The surface this nanobody covers is mostly beta strand, lined with valine, isoleucine and aromatic side chains and bordered by loops. It belongs to a YXWGXW repeat-containing protein from Bacteroidota.

Target sequence: MKKIASFLILLSVLTLGGNKSFGQIIVRVRPARPAVVINRPPAPSPRHVWVDEDWQLSGGRYVWHGGYWTAPPRPGAFYVRGHWRNTRRGSIWVPGHWR

Starting nanobody: QVQLVESGGGLVQAGGSLRLSCAVSGRTSSLNALGWFRQAPGKEREFVAGILVPDGTTYVADSAKGRFTISRDNAKNSVYLQMDSLKPEDTALYYCAAGRGPGPFSIVDPDDYDYWGQGTQVTVSS

Structure prediction before any mutation:
Amino acid sequence: MKKIASFLILLSVLTLGGNKSFGQIIVRVRPARPAVVINRPPAPSPRHVWVDEDWQLSGGRYVWHGGYWTAPPRPGAFYVRGHWRNTRRGSIWVPGHWR
Amino acid sequence: QVQLVESGGGLVQAGGSLRLSCAVSGRTSSLNALGWFRQAPGKEREFVAGILVPDGTTYVADSAKGRFTISRDNAKNSVYLQMDSLKPEDTALYYCAAGRGPGPFSIVDPDDYDYWGQGTQVTVSS
Repeated sequence: MKKIASFLILLSVLTLGGNKSFGQIIVRVRPARPAVVINRPPAPSPRHVWVDEDWQLSGGRYVWHGGYWTAPPRPGAFYVRGHWRNTRRGSIWVPGHWR
Repeated sequence: QVQLVESGGGLVQAGGSLRLSCAVSGRTSSLNALGWFRQAPGKEREFVAGILVPDGTTYVADSAKGRFTISRDNAKNSVYLQMDSLKPEDTALYYCAAGRGPGPFSIVDPDDYDYWGQGTQVTVSS
């Protein structure tokens, strides 16, 4: 079955790419968000921040990863949102982070 | 070492409702996401709805917007898909799936899910 073979191949690939991406790549066309409705639950605490857009590298391409609550790792931290940055060769995703 | 067992499928007339259940057992502590996928004859498996385990955020495919609701009962280790206003095009084999974190993960991509149930058939007559 095509799906079973794909799972076996993907398990090998996922094992190799299981770490968080550390690099950035330049894309000529920004990837599209998936066609889904996201239902944001109430914040787990007043300190939580909603991240509506996020991308991670997997297998040489950006995979959409947005729509979640995240909490500051320490008191007084504030969240710097991710964004696309234009370069002369295309766009790079600059990930969000806590400062 | 995670097992998923779907139930609740059946035959229903267009406009009707069904509630699918997925019992989740085994080593569930590292699960990051739970999702429902479906596969109609001659088509690829497609995302229907998903839920993030840590914060409860839900995702519903645009094709099911306003009709399907995913929910989770932590006490029973169960995930549900409430399907209302069913259409003949919703006819498919419905699968429950679970994915581990951390790492690259797209809630809509079946290739990112590590564990799958056997599926439950939903048939919507016109």

All structures and binding changes here come from computer prediction, with nothing measured at the bench. Numbering runs sequentially along each chain, without an antibody scheme.

The nanobody's CDR2 and adjoining framework pair backbone to backbone with the target between Ala35 and Asn39, while CDR3 reaches target Pro34 and Val63. Each mutant is built on the best design so far, the parent sequence. Substituted residues are always the binder's, and the residues they touch are the target's.

The first mutant combines p.Thr57Arg in CDR2 with p.Ser106Ala in CDR3. Thr57 rests against target Pro41 and Trp50, and Ser106 against Val63. Applied to the parent sequence, the pair is predicted to disfavor binding strongly. No reliable pose emerges. Arginine may be too bulky for the threonine's niche, though either substitution could be responsible.

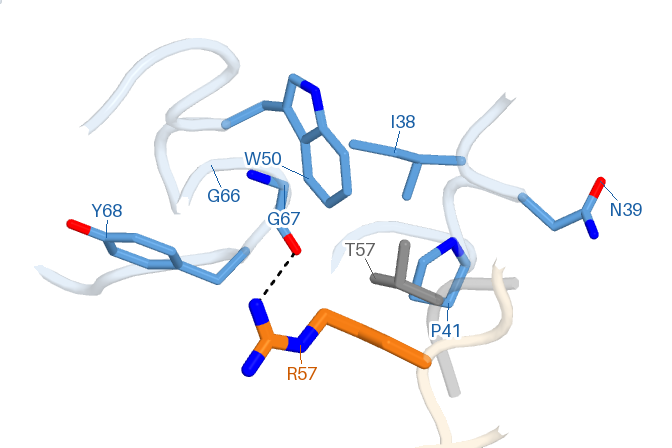
The p.Thr57Arg site, with the old side chain gray, the new one orange, and target residues including Pro41 and Trp50 blue. The close-ups each come from a single predicted structure, whose polar contacts are dashed; some don't hold up in repeat predictions, and the text doesn't count them.

In CDR3, p.Pro104Leu replaces a proline that grazes target Gln56, Leu57 and Ser58. There is reason to expect that it makes binding much weaker. The binder can no longer be placed with confidence. Such faint contacts hardly explain that, so the proline may matter for loop shape.

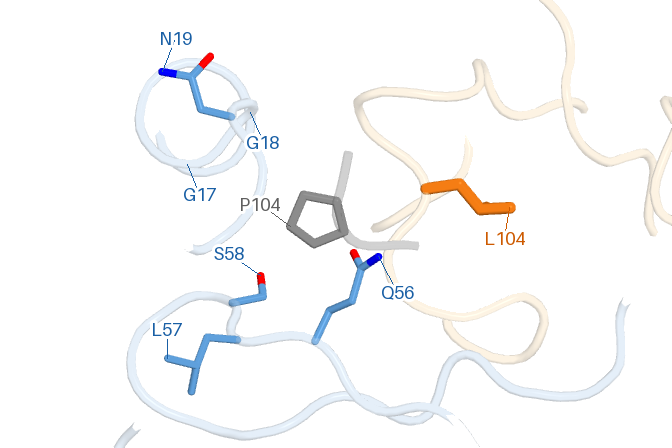
Overlay of p.Pro104Leu on the parent pose, near target Gln56, Leu57 and Ser58.

The CDR2 substitution p.Tyr59Gln removes a tyrosine that lies against target Ile38 and Trp64 and hydrogen-bonds to the backbone of Gly66 and Gly67. Relative to the parent sequence, it makes the computed interaction far weaker, leaving the pose uncertain. Glutamine probably lacks both the ring's surface and its reach.

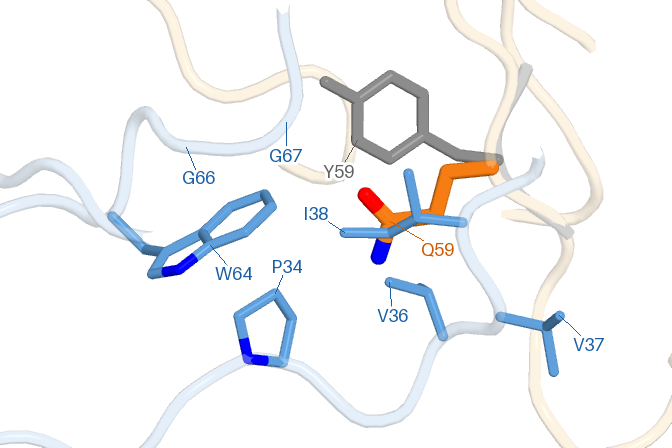
Overlay of p.Tyr59Gln on the parent pose, near target Ile38, Trp64, Gly66 and Gly67.

Next come p.Thr58Leu and p.Ser106Arg. Thr58, in CDR2, hydrogen-bonds to target Asn39 through both backbone and side chain, while Ser106 touches Val63. Together they are predicted to leave the nanobody a much poorer binder, without a dependable pose. Losing the threonine hydroxyl or crowding position 106 could each contribute.

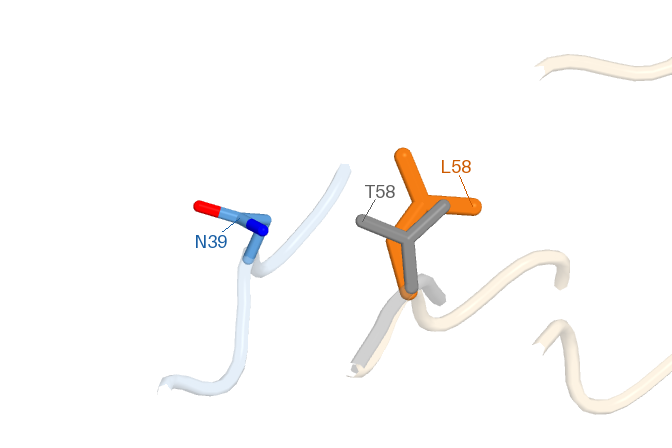
Overlay of p.Thr58Leu on the parent pose, beside target Asn39.

Pairing p.Tyr59Gln with p.Ser106Gly removes the ring from target Ile38 and Trp64 and the serine from Val63. For modelled binding, this is highly detrimental. The complex is poorly defined, and the tyrosine's loss seems sufficient explanation, given its effect alone.

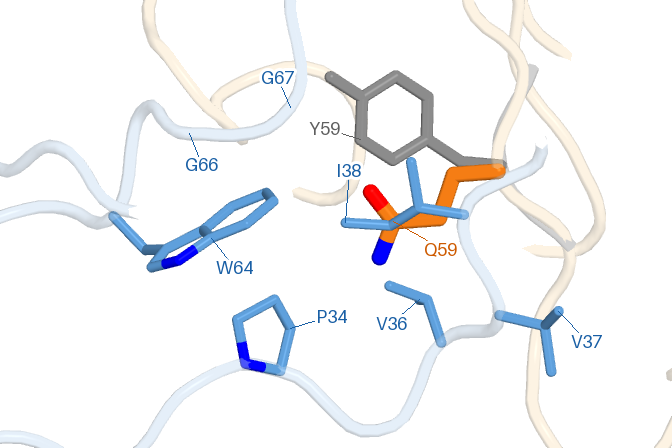
This mutant's p.Tyr59Gln, laid onto the parent pose by target Ile38 and Trp64.

With p.Thr58Trp and p.Pro104Met, the partner of target Asn39 changes along with the proline near Gln56. The combination disfavors predicted binding. Trp58 keeps the backbone bond and leans on Asn39, and Met104 lies against Gln56, Leu57 and Ser58. This added packing may not repay the lost hydroxyl bond or altered loop.

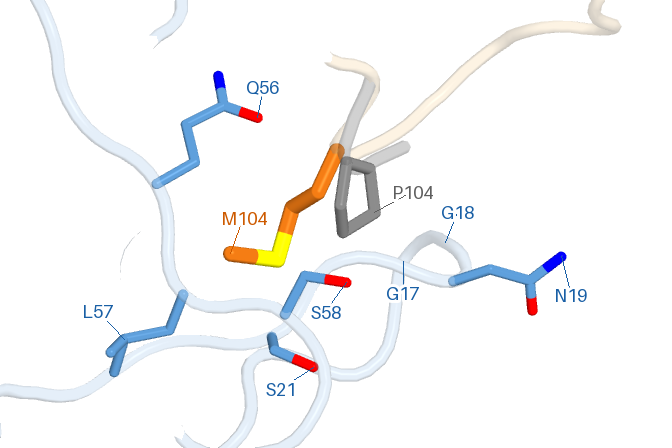
The p.Pro104Met site, with target Gln56, Leu57 and Ser58.

Another mutant joins p.Thr58Trp to p.Tyr59Val, changing neighbors that hold target Asn39, Ile38 and Trp64. Binding is expected to be far weaker, and no convincing arrangement appears. Valine cannot make the tyrosine's hydrogen bonds, a plausible cause, although the tryptophan may share the blame.

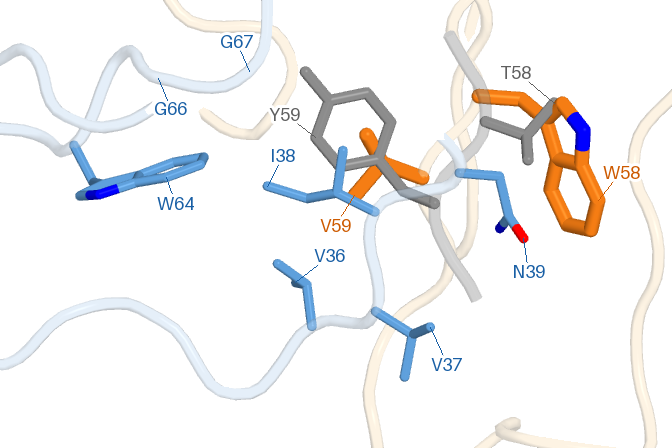
The p.Tyr59Val and p.Thr58Trp sites, with target Ile38, Asn39 and Trp64.

In CDR3, p.Phe105Gln and p.Asp111Asn replace a ring that skims target Gln56, Trp64 and His65 and an aspartate with no lasting contact. The computed interaction is neither stronger nor weaker, so the parent sequence stays. The Gln105 backbone bonds to His65, while binder Pro104 meets Tyr68 and Ser106 meets His65. The phenyl ring appears dispensable.

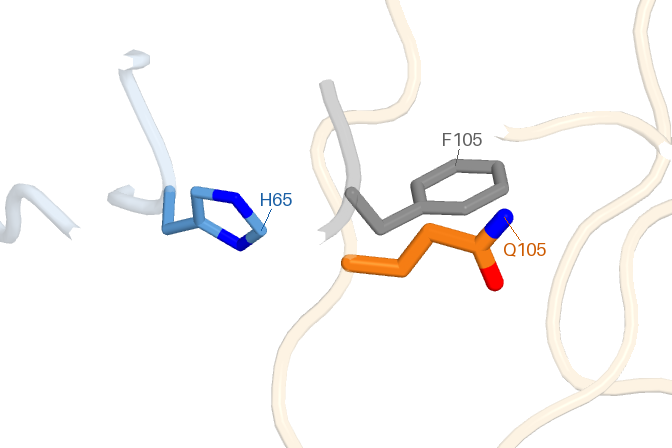
The p.Phe105Gln site, with target His65.

The pair p.Ser106Leu and p.Asp111Asn enlarges the residue on target Val63 and neutralizes the unengaged aspartate. Against the parent sequence, this is predicted to give a poorer binder. Leu106 touches both Val63 and Trp64, and Asn111 stays free, so the contacts do not explain the decline.

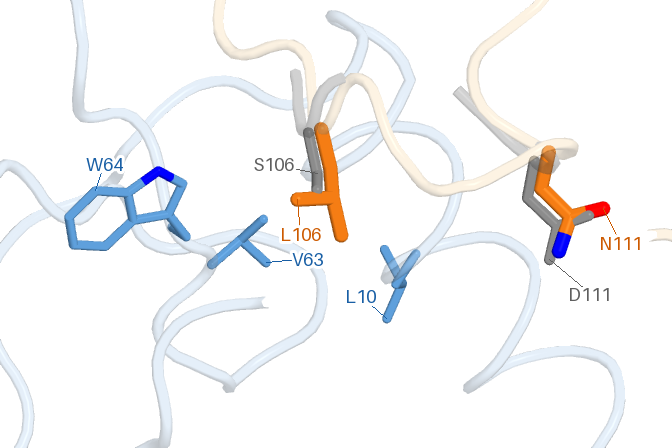
The p.Ser106Leu and p.Asp111Asn sites, with target Val63 and Trp64.

Now p.Asp55Leu accompanies p.Pro104Leu. Asp55, in CDR2, rests on target Trp69 and hydrogen-bonds to its backbone, while Pro104 brushes the Gln56 region. The pair is detrimental to predicted binding. Leu55 contacts Tyr68 instead, Leu104 meets Gln56 and Ser58, and binder Thr57 leaves Trp50. Losing the Trp69 bond may hurt, but why the pair fares less badly than p.Pro104Leu alone is unclear.

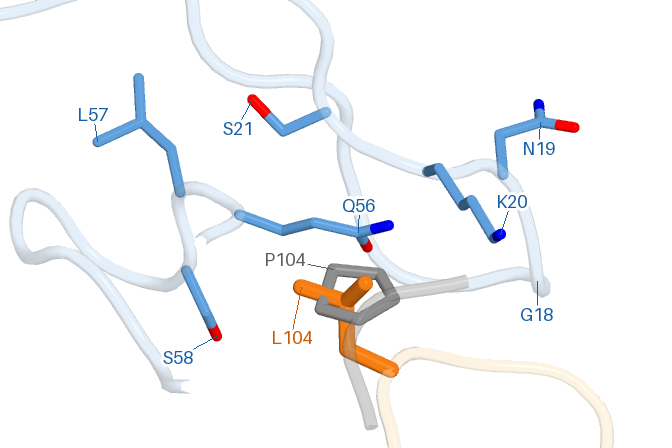
The p.Pro104Leu site, with target Gln56, Leu57 and Ser58.

The substitutions p.Asp55Tyr and p.Asp111Ser replace the aspartate on target Trp69 and the one without a partner. Applied to the parent sequence, they favor modelled binding, and both are carried forward. Tyr55 keeps a bond to the Trp69 backbone while spreading over Pro44, Tyr68 and Trp69. Binder Thr57 gains packing and a hydrogen bond at Gly67. Ser111 has no steady partner, so the ring is a plausible contributor, though its effect is not isolated.

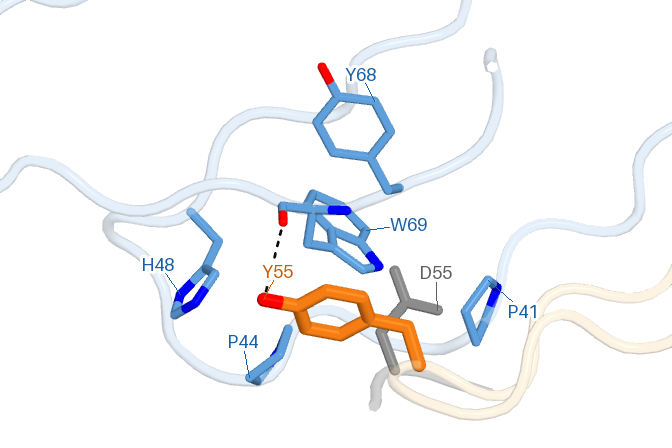
The p.Asp55Tyr site, with target Pro44, Tyr68 and Trp69.

On this background, p.Pro54Ser and p.Tyr55Asn change a proline with no steady contact and the tyrosine spanning target Pro44, Tyr68 and Trp69. There is reason to expect weaker binding. Ser54 remains unengaged, and Asn55 only grazes Pro41, Gly67 and Tyr68, suggesting that the lost packing and hydrogen bond matter.

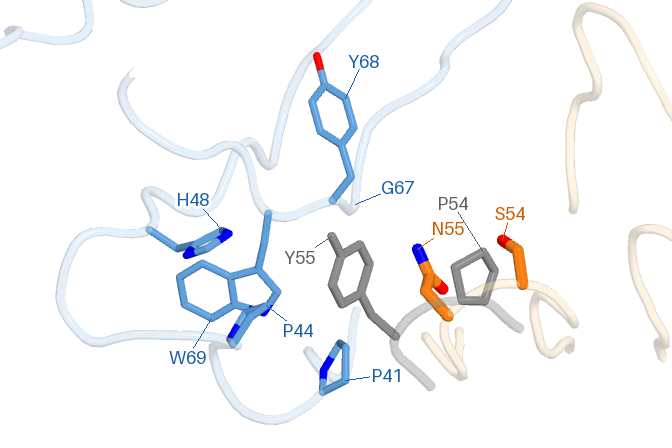
The p.Tyr55Asn and p.Pro54Ser sites, with target Pro41, Tyr68 and Trp69.

Back in CDR3, p.Pro104Val and p.Phe105Pro alter residues that lightly brush target Gln56, Trp64 and His65. They make the predicted interaction stronger, and both join the parent sequence. Val104 sits against Tyr68 and bonds through its backbone to His65, which Pro105 just skims. Binder Ser106 gains a bond to the Trp64 backbone and contact with His65. Moving the proline along by one position may shape the loop to fit this edge.

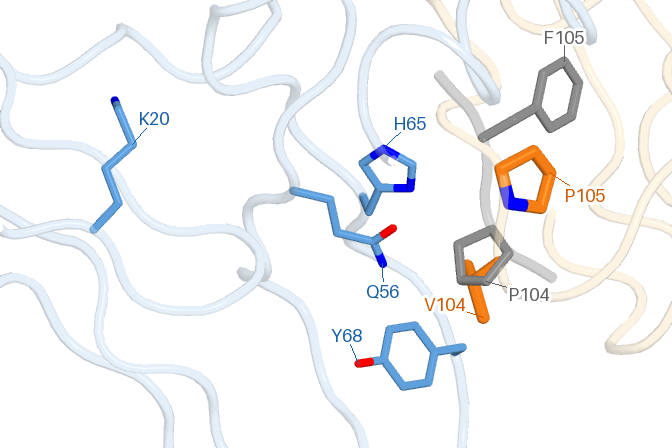
The p.Pro104Val and p.Phe105Pro sites, with target His65 and Tyr68.

Then p.Val104Asp puts a charge where valine meets target Tyr68 and His65. It is predicted to leave a far poorer binder, with no trustworthy pose. A carboxylate is costly to strip of water and probably suits the aromatic surface badly.

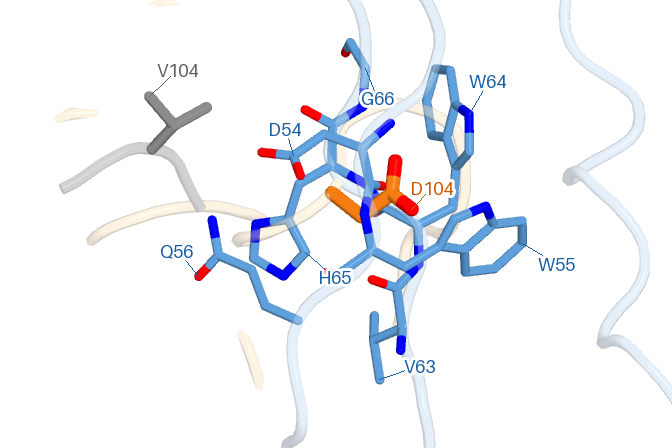
Overlay of p.Val104Asp on the parent pose, near target Asp54, Gln56 and His65.

The substitution p.Thr57Ser trims a methyl from a residue that touches target Pro41 and Gly67 and bonds to the latter's backbone. For computed binding it is neutral, and it is not kept. Ser57 retains the bond but loses the packing, and binder Thr58 loses its side-chain bond to Asn39. New contacts from binder Tyr59 to Gly67 and Val108 to Val36 may compensate.

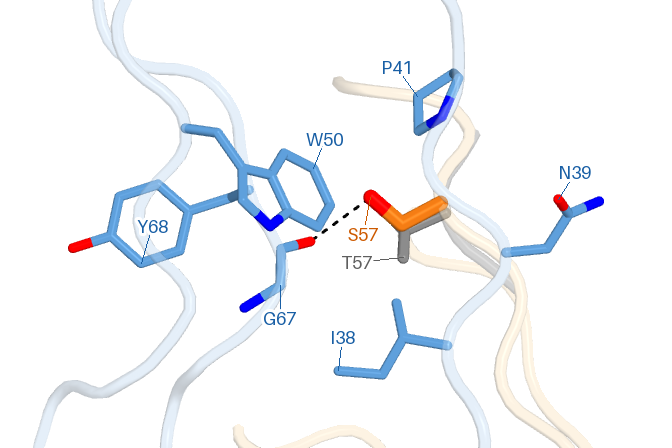
The p.Thr57Ser site, with target Pro41 and Gly67.

Late in CDR3, p.Asp114Gln removes a charge that scarcely reaches target Met1. It is predicted to favor binding and enters the parent sequence. Gln114 has no steady partner, but the pose shifts and binder Val108 now meets Trp64. The benefit seems indirect, and local contacts do not explain it.

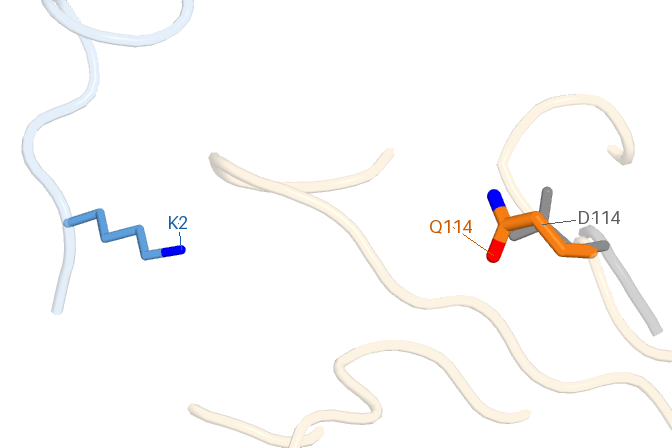
The p.Asp114Gln site, with target Lys2.

The pair p.Gly56Thr and p.Ser106Ala changes a CDR2 glycine that grazes target Pro41 and a serine now hydrogen-bonded to Trp64 and His65. Binding is expected to be weaker. Thr56 still only brushes Pro41, while Ala106 touches His65 without either bond. Binder Tyr55 also loses its packing against Trp69, as does Val108 against Trp64. The missing hydroxyl is a likely factor, though replacing glycine could also strain CDR2.

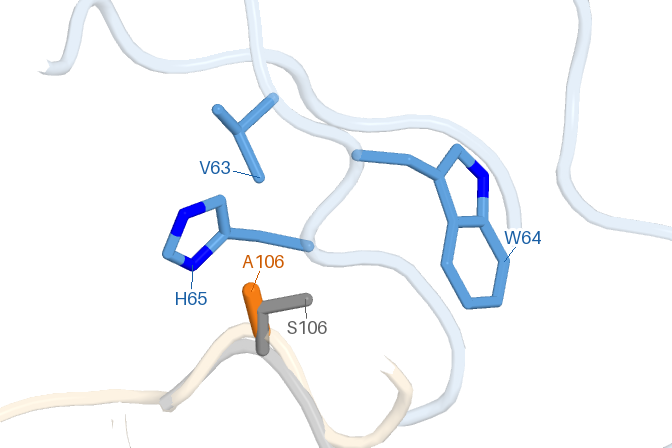
The p.Ser106Ala site, with the parent laid onto the new pose by target Val63, Trp64 and His65.

The best design overall carries p.Asp55Tyr, p.Pro104Val, p.Phe105Pro, p.Asp111Ser and p.Asp114Gln. It is predicted to bind far better than the starting nanobody, through a confidently modelled interface.

Final sequence: QVQLVESGGGLVQAGGSLRLSCAVSGRTSSLNALGWFRQAPGKEREFVAGILVPYGTTYVADSAKGRFTISRDNAKNSVYLQMDSLKPEDTALYYCAAGRGPGVPSIVDPSDYQYWGQGTQVTVSS

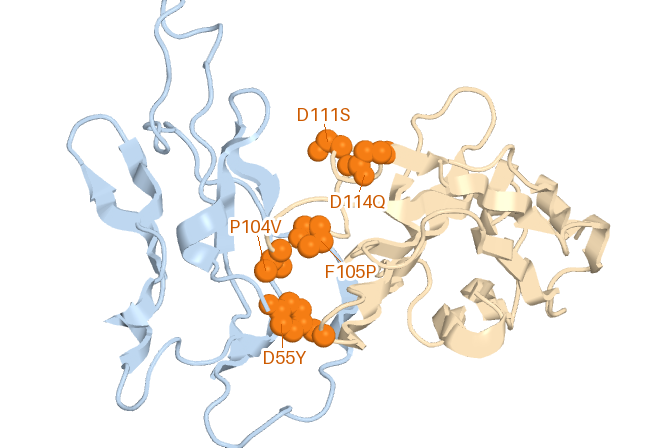
The final complex, with the target pale blue, the binder pale orange, and side chains that differ from the start as orange spheres.

For this target, the predictions favor backbone pairing from binder Thr58, Val60 and Asp62 to target Asn39, Val37 and Ala35. Beside it they favor Tyr59, whose ring covers target Ile38 and Trp64 while its hydroxyl reaches the Gly66 and Gly67 backbone. Tyrosine also seems to suit binder position 55, against target Trp69, and small hydroxyl-bearing residues suit 57, 58 and 106, although most of that evidence comes from paired substitutions.

In CDR3, the favored arrangement is a compact, nonpolar Val104 on target Tyr68, followed by proline, with uncharged glutamine at 114. Binder Val108 adds hydrophobic packing and Asp109 forms a salt bridge with target Arg61, though neither is varied here. The predictions argue against removing the ring at 59, placing aspartate or a longer hydrophobic chain at 104, and trading the small hydrogen-bonding side chains for bulk.